Target, an ABM domain-containing protein: MGIKFIVAVITTEPAHADAVEQALQAAVPAVRAEPGCIQYDLHRDQSKPGRFVMIEQWSNEQALKAHGEAEAFRKLSALLSGRASLEITDLAKIA

Starting nanobody binder (VHH, numbered sequentially along the chain): QVQLQESGGGLVQPGGSLRLSCAASGFPFSGDRMSWVRQAPGEGREWVSSILIFYDTIYYADSVKGRFTIARDNVKNTLYLLMDSLKSDDTAVYYCARSDIFGAPASWGQGTQVTVSS

Computed backbone of the complex, before any changes:
Amino acid sequence: MGIKFIVAVITTEPAHADAVEQALQAAVPAVRAEPGCIQYDLHRDQSKPGRFVMIEQWSNEQALKAHGEAEAFRKLSALLSGRASLEITDLAKIA
Amino acid sequence: QVQLQESGGGLVQPGGSLRLSCAASGFPFSGDRMSWVRQAPGEGREWVSSILIFYDTIYYADSVKGRFTIARDNVKNTLYLLMDSLKSDDTAVYYCARSDIFGAPASWGQGTQVTVSS
């Protein structure tokens, strides 16, 4: 299986936006250190407060599965619980 | 509109096996946490197992670990609970529940009765 291309959109109410942003920022160095992490870049939507986008590449499906079990994701999930929602898109590169 | 429908419950002897199904509709199956939760007569709800569908990350309660297996079929949009080595204290109504990965359970099925008795 080839490289996994992922877009994750995190949406939160404006009242939680600063806390959610800080939690997402804090997770980035640990996730980037995980085996098979090629890209893990956090973005803020400039037109929609409380909307964040993580752009991700993982070397294979196993690396992506391991990320879902890793300490960094578990800590992030605990911090965001009740404060944000997550939409994940699994992409096939076509150009 | 999210809809969850459990099936596969029934009467079974101790040591027996059952396979529960939860047919899901009204949402993409790939982005959620799906759970099995049970409620024995006169008791509160007890979490049994969860799967993070996208990551294929699976969790079990200690009371069922090694005996129960959660599984899914993304094509059929169906969650399963394979129950082996059933005991009388597994008797309960079993519910399928859906939540956002970060959120509390937001949707519940109607439940399916499992009765373990000799």

All structures and binding outcomes here were computed, not measured.

## Candidate 1

Phe54→Leu in the binder's CDR2 made no real difference to predicted binding. Leucine lay against the same target residues as the ring had (Ile6, Leu64, Ile88 and Asp90), suggesting that this largely hydrophobic patch did not require an aromatic partner. Elsewhere, binder Phe102 lost its contact with target Ala84 and a backbone hydrogen bond to Gly82. The starting design remained the current lead.

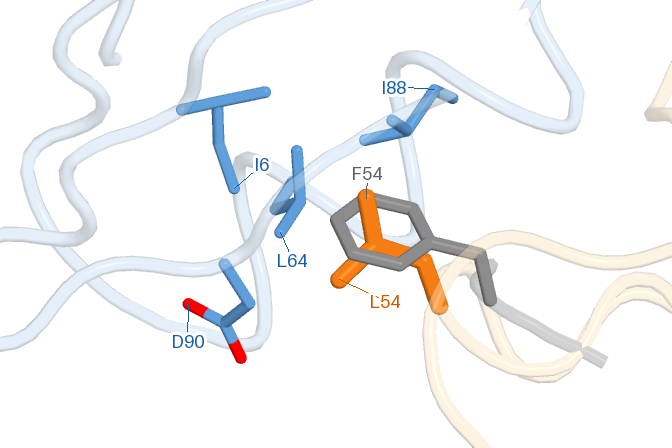
Phe54→Leu beside target Ile6, Leu64, Ile88 and Asp90, with the old side chain gray, the new one orange and target residues blue. Only one of the repeated predictions is pictured each time, with dashes for its possible hydrogen bonds; the text follows the consensus of the predictions, so the two can differ.

## Candidate 2

My read on Thr57→Val/Phe102→Leu was a predicted gain in affinity. In CDR2, valine replaced threonine's hydroxyl with a methyl and touched target Gly68 as well as Glu69. In CDR3, leucine kept the ring's contacts with target Ser77, Leu80, Ala84, Ser85 and Leu86, plus the backbone hydrogen bond to Ser81, though not the one to Gly82. Either mutation could have supplied the gain, and both were carried forward.

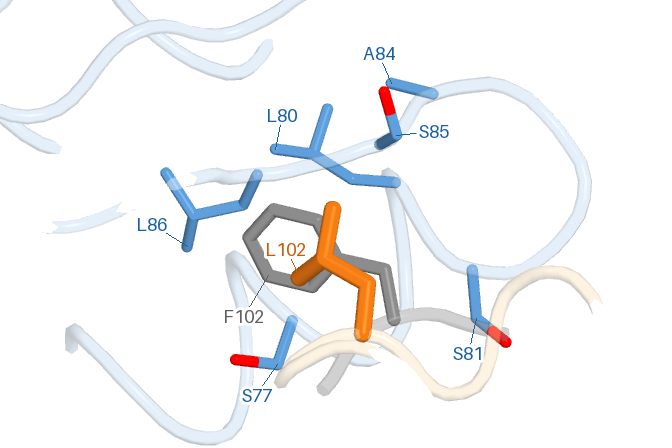
Phe102→Leu among target Ser77, Leu80, Ser81, Ala84, Ser85 and Leu86.

## Candidate 3

With Tyr55→Arg/Val57→Gly, the binder's predicted hold on the target loosened sharply. In the current lead, Tyr55 of CDR2 rested against target Leu64, His67, Gly68, Phe73 and Ile88. The candidate could not be placed reliably. Arginine's charge may have suited that mostly nonpolar site poorly, while glycine removed valine's packing surface.

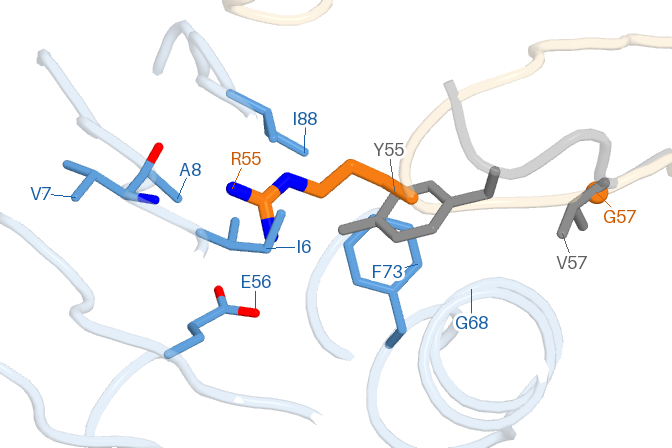
Tyr55→Arg/Val57→Gly overlaid on the current lead's pose, near target Ile6, Glu56, Gly68, Phe73 and Ile88.

## Candidate 4

Leu52→Ile/Leu102→Asp was predicted to strongly disfavor complex formation. Binder Leu52 had only grazed target Phe73, whereas Leu102 had nestled against target Leu80 and Leu86. No convincing binding mode emerged. The cost of burying a carboxylate beside those leucines was a plausible cause, though neither mutation was tested alone.

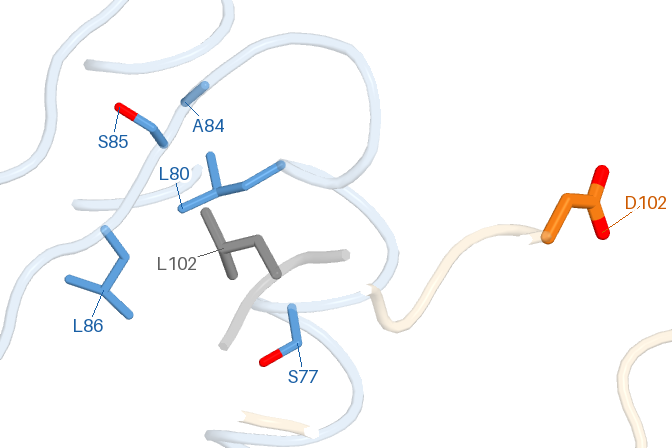
Leu102→Asp overlaid on the current lead's pose, beside target Ser77, Leu80, Ala84, Ser85 and Leu86.

## Candidate 5

Computed against the current lead, Val57→Asn/Ile101→Met came out strongly negative for binding. Val57 had met target Gly68 and Glu69, and Ile101 in CDR3 had met target Phe73, Leu86 and Ile88. The new arrangement was uncertain. Both positions lost compact, β-branched side chains, so asparagine's polarity, methionine's flexibility or both may have spoiled the fit.

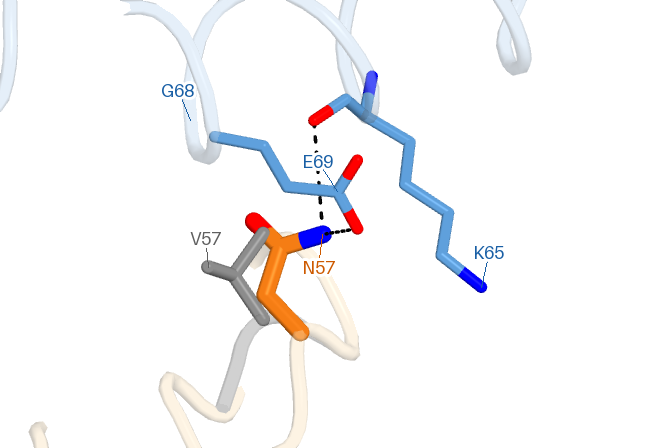
Val57→Asn near target Lys65, Gly68 and Glu69.

## Candidate 6

Judged against the current lead, Asp100→Tyr conferred greatly diminished predicted binding. This CDR3 aspartate had leaned on target Ser85 and hydrogen-bonded to the backbone of Leu86, in a target strand. Tyrosine gave no dependable pose, perhaps because its bulky ring could not reproduce that short polar link.

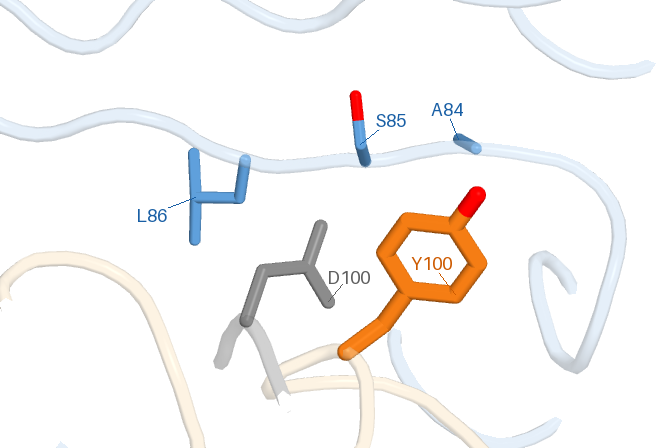
Asp100→Tyr beside target Ala84, Ser85 and Leu86.

## Candidate 7

Leu52→Gln made predicted binding weaker. Leucine, in CDR2, had only brushed target Phe73, and glutamine left the binder's placement unclear. So marginal a contact explained little, although a nonpolar residue here may have helped support the loop.

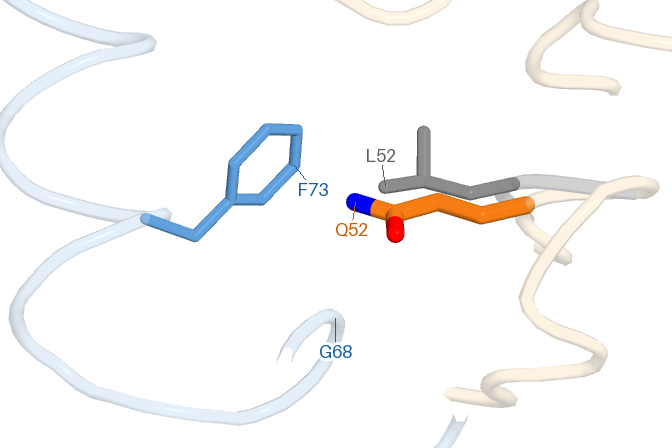
Leu52→Gln near target Gly68 and Phe73.

## Candidate 8

I read Leu52→Val/Tyr55→Asn as a large loss in predicted affinity. The complex was poorly defined. Asparagine was probably too small and polar to cover the target surface that Tyr55 had spanned, from Leu64 to Phe73 and Ile88, but shortening binder residue 52 could also have contributed.

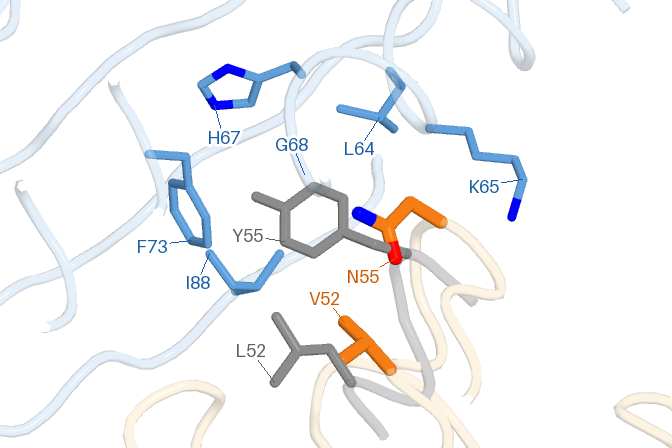
Leu52→Val/Tyr55→Asn with target Leu64, His67, Gly68, Phe73 and Ile88.

## Candidate 9

With Val57→Leu, the binder's modelled hold on the target loosened. Valine had fitted against the target helix at Gly68 and Glu69, while the leucine candidate found no clear orientation. Both residues are hydrophobic, so leucine's extra length or different branching was the likelier problem.

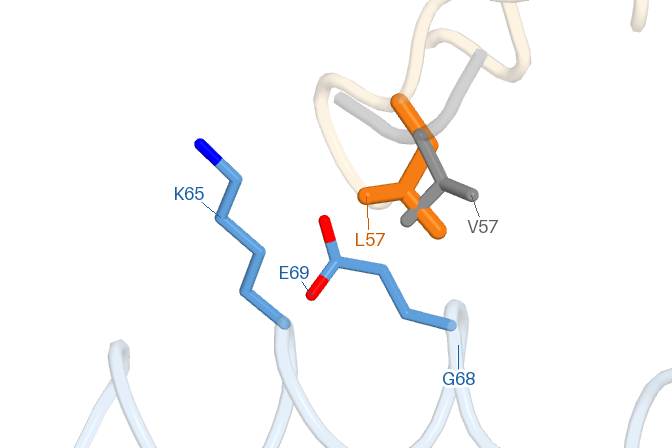
Val57→Leu beside target Lys65, Gly68 and Glu69.

## Candidate 10

Pro105→Gly was predicted to favor complex formation. Neither residue at this CDR3 position touched the target consistently, but binder Phe54 gained a backbone hydrogen bond to target Lys65. Releasing proline's backbone constraint may have let the loops settle differently. This candidate became the current lead.

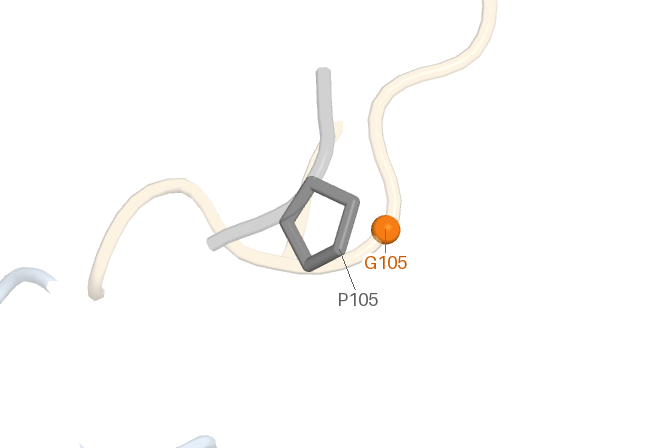
Pro105→Gly, with no target residue close enough to be drawn.

## Candidate 11

The computed outcome of Asp100→Glu/Leu102→Ile versus the current lead was strongly negative for binding. Both original residues had engaged the target strand at Ser85 and Leu86, and their replacements yielded no trustworthy complex. Charge and hydrophobicity were conserved, which pointed to geometry: glutamate may have overshot the backbone hydrogen bond, or isoleucine may have fitted leucine's site badly.

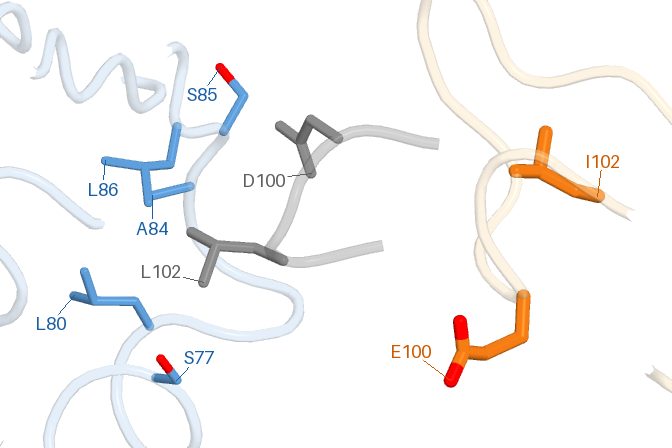
Asp100→Glu/Leu102→Ile overlaid on the current lead's pose, with target Ser77, Leu80, Ala84, Ser85 and Leu86.

## Candidate 12

Relative to the current lead, Tyr55→Val/Ile101→Tyr conferred much poorer predicted binding. Binder Tyr55 and Ile101 had both contacted target Phe73 and Ile88, and the new contacts could not be established. Shrinking one residue may have left a gap, and enlarging the other may have caused crowding.

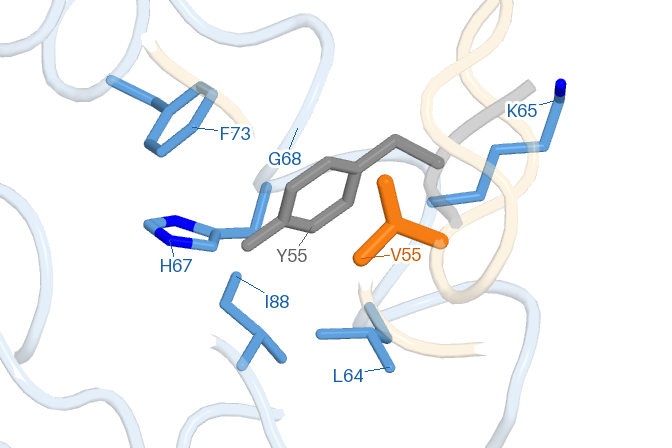
Tyr55→Val among target Leu64, His67, Gly68, Phe73 and Ile88.

## Candidate 13

Phe29→Ile made predicted binding far weaker. This CDR1 residue had no persistent contact with the target, so contacts did not explain why the pose became unreliable. Phenylalanine here often packs into a nanobody's own fold, and it may have braced the neighboring loops.

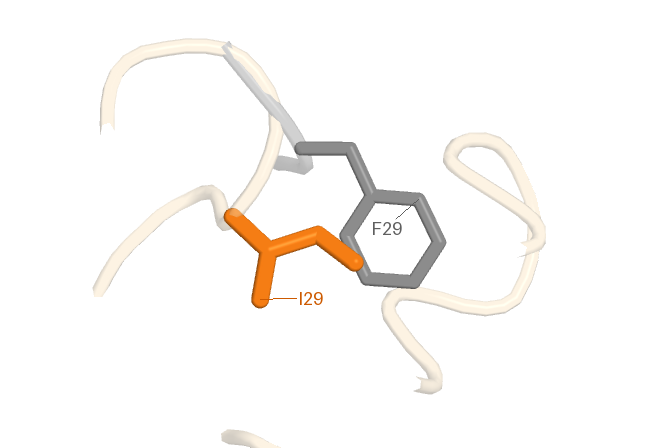
Phe29→Ile, with no target residue within drawing distance.

## Candidate 14

My read on Tyr55→Asp/Asp100→Leu was a steep drop in expected affinity. No well-defined complex remained. The pair removed both the ring that had lain on target Leu64 and Phe73 and the carboxylate that had bonded to the backbone of target Leu86. Either loss might have been enough.

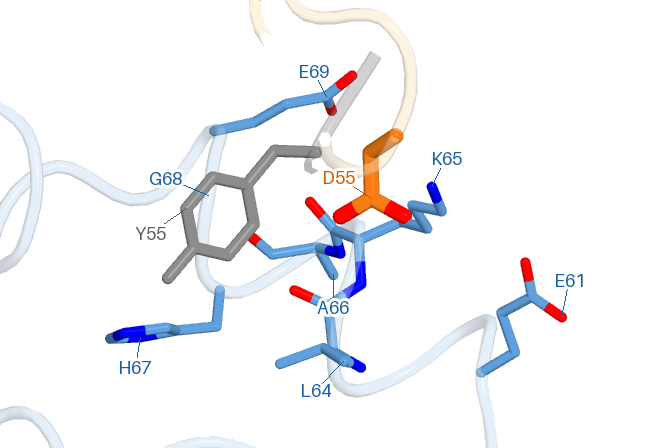
Tyr55→Asp overlaid on the current lead's pose, near target Glu61, Leu64, Lys65, His67, Gly68 and Glu69.

## Candidate 15

With Phe54→Asn, the binder's predicted hold slackened greatly. Phenylalanine had covered target Ile6, Leu64, Ile88 and Asp90, whereas asparagine left the binding mode unresolved. Since leucine had been tolerated earlier, lost hydrophobic surface was a better explanation than lost aromaticity.

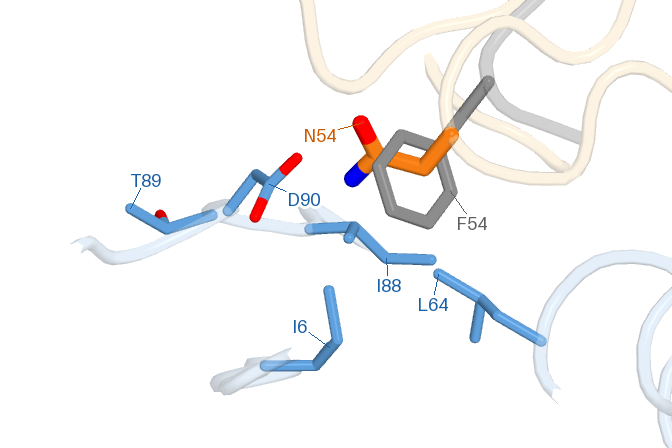
Phe54→Asn beside target Ile6, Leu64, Ile88, Thr89 and Asp90.

## Candidate 16

Tyr55→Asp alone was predicted to heavily disfavor complex formation. The binder again lacked a credible placement, this time with its Asp100 intact. A short, charged side chain probably could not replace the ring's broad packing across target Leu64, His67, Gly68, Phe73 and Ile88.

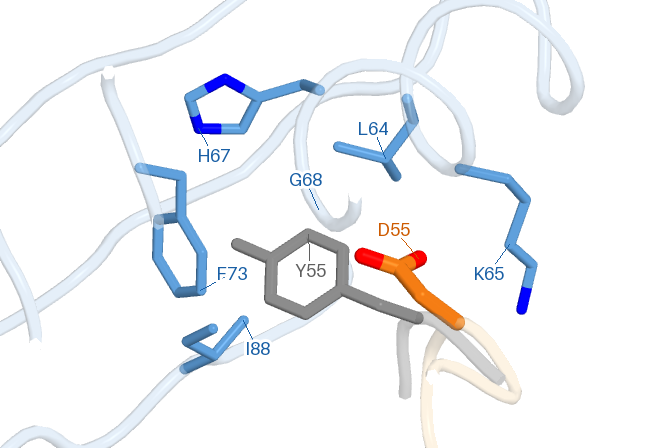
Tyr55→Asp overlaid on the current lead's pose, among target Leu64, His67, Gly68, Phe73 and Ile88.

## Candidate 17

Computed against the current lead, Phe54→Ile came out positive for binding. Isoleucine kept contact with target Leu64 and Asp90 but gave up Ile6, Ile88 and the backbone hydrogen bond to Lys65. Meanwhile, binder Ile101 gained a backbone-to-backbone hydrogen bond with target Leu86, and binder Leu102 lost its bond to target Ser81. A smaller, β-branched hydrophobe may have let CDR3 sit better along the target strand. The mutation was kept.

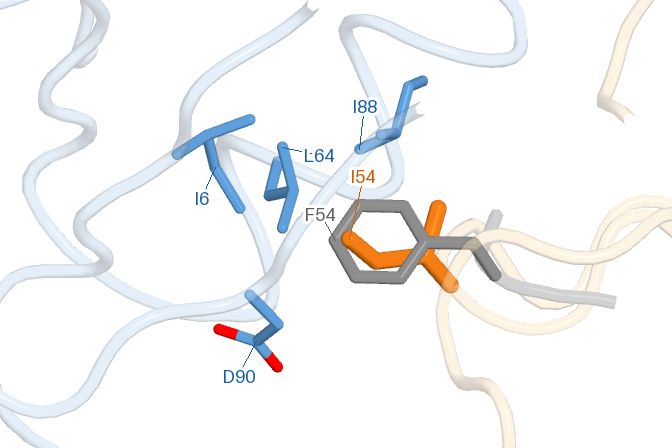
Phe54→Ile beside target Ile6, Leu64, Ile88 and Asp90.

## Candidate 18

Judged against the current lead, Asp32→Tyr/Ala104→Ser conferred improved predicted binding. Position 32 in CDR1 made no lasting target contact before or after. In CDR3, Ala104 had rested on target Ser85, while serine only skimmed Ala84 and Ser85. These contacts did not account for the gain, and neither mutation could be credited separately. Both were retained.

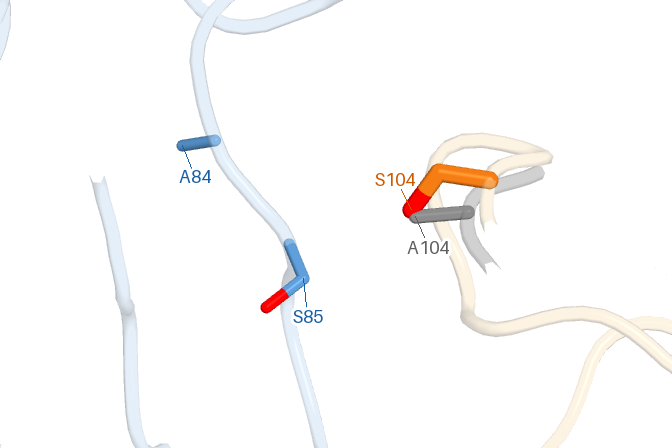
Ala104→Ser near target Ala84 and Ser85.

## Final design

Candidate 18 was the best overall, with far better predicted binding than the starting design. It carried Asp32→Tyr/Phe54→Ile/Thr57→Val/Phe102→Leu/Ala104→Ser/Pro105→Gly, and its interface was modelled with confidence.

Final sequence: QVQLQESGGGLVQPGGSLRLSCAASGFPFSGYRMSWVRQAPGEGREWVSSILIIYDVIYYADSVKGRFTIARDNVKNTLYLLMDSLKSDDTAVYYCARSDILGSGASWGQGTQVTVSS

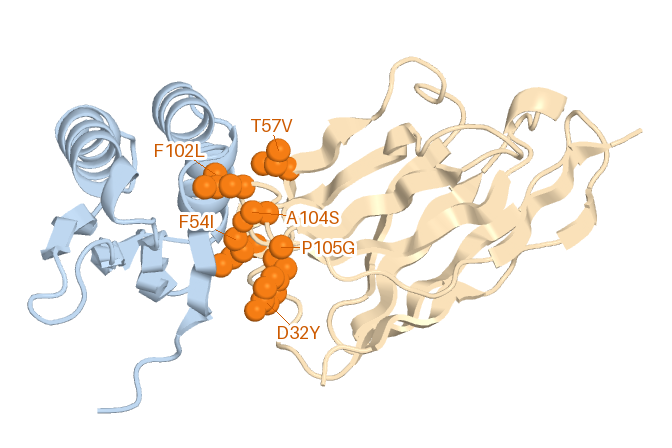
The whole final complex, with the target pale blue, the binder pale orange and side chains that differ from the start as orange spheres.

## What this target wants from a binder

In CDR2, the predictions favored a hydrophobic residue at binder position 54, with isoleucine the best of those tried. In the final model it met target Leu64, Ile88 and Asp90. They also favored keeping the broad ring of Tyr55 against target Leu64, His67, Gly68, Phe73 and Ile88, and a compact valine at 57 against target Gly68. Binder Asp56 formed a salt bridge with target Lys65, though it was never varied.

In CDR3, the favored residues followed the target strand. The short carboxylate of Asp100 and the backbone of Ile101 both hydrogen-bonded to the backbone of target Leu86. Nonpolar side chains supplied the packing, with Ile101 against target Leu86 and Ile88, and Leu102 between the target helix at Ser77 and Leu80 and the stretch from Ala84 to Leu86. Outside the main contacts, the predictions favored binder Gly105 and, as a pair, Tyr32 and Ser104.

Single mutations argued against glutamine at binder position 52, asparagine at 54, aspartate at 55, leucine at 57, tyrosine at 100 and isoleucine in place of Phe29. Paired mutations warned, less directly, against charge at 102 and against reshaping positions 100 to 102 of the final design, even conservatively. Overall, the predictions favored closely fitting nonpolar and aromatic side chains beside precise hydrogen bonds to the target strand.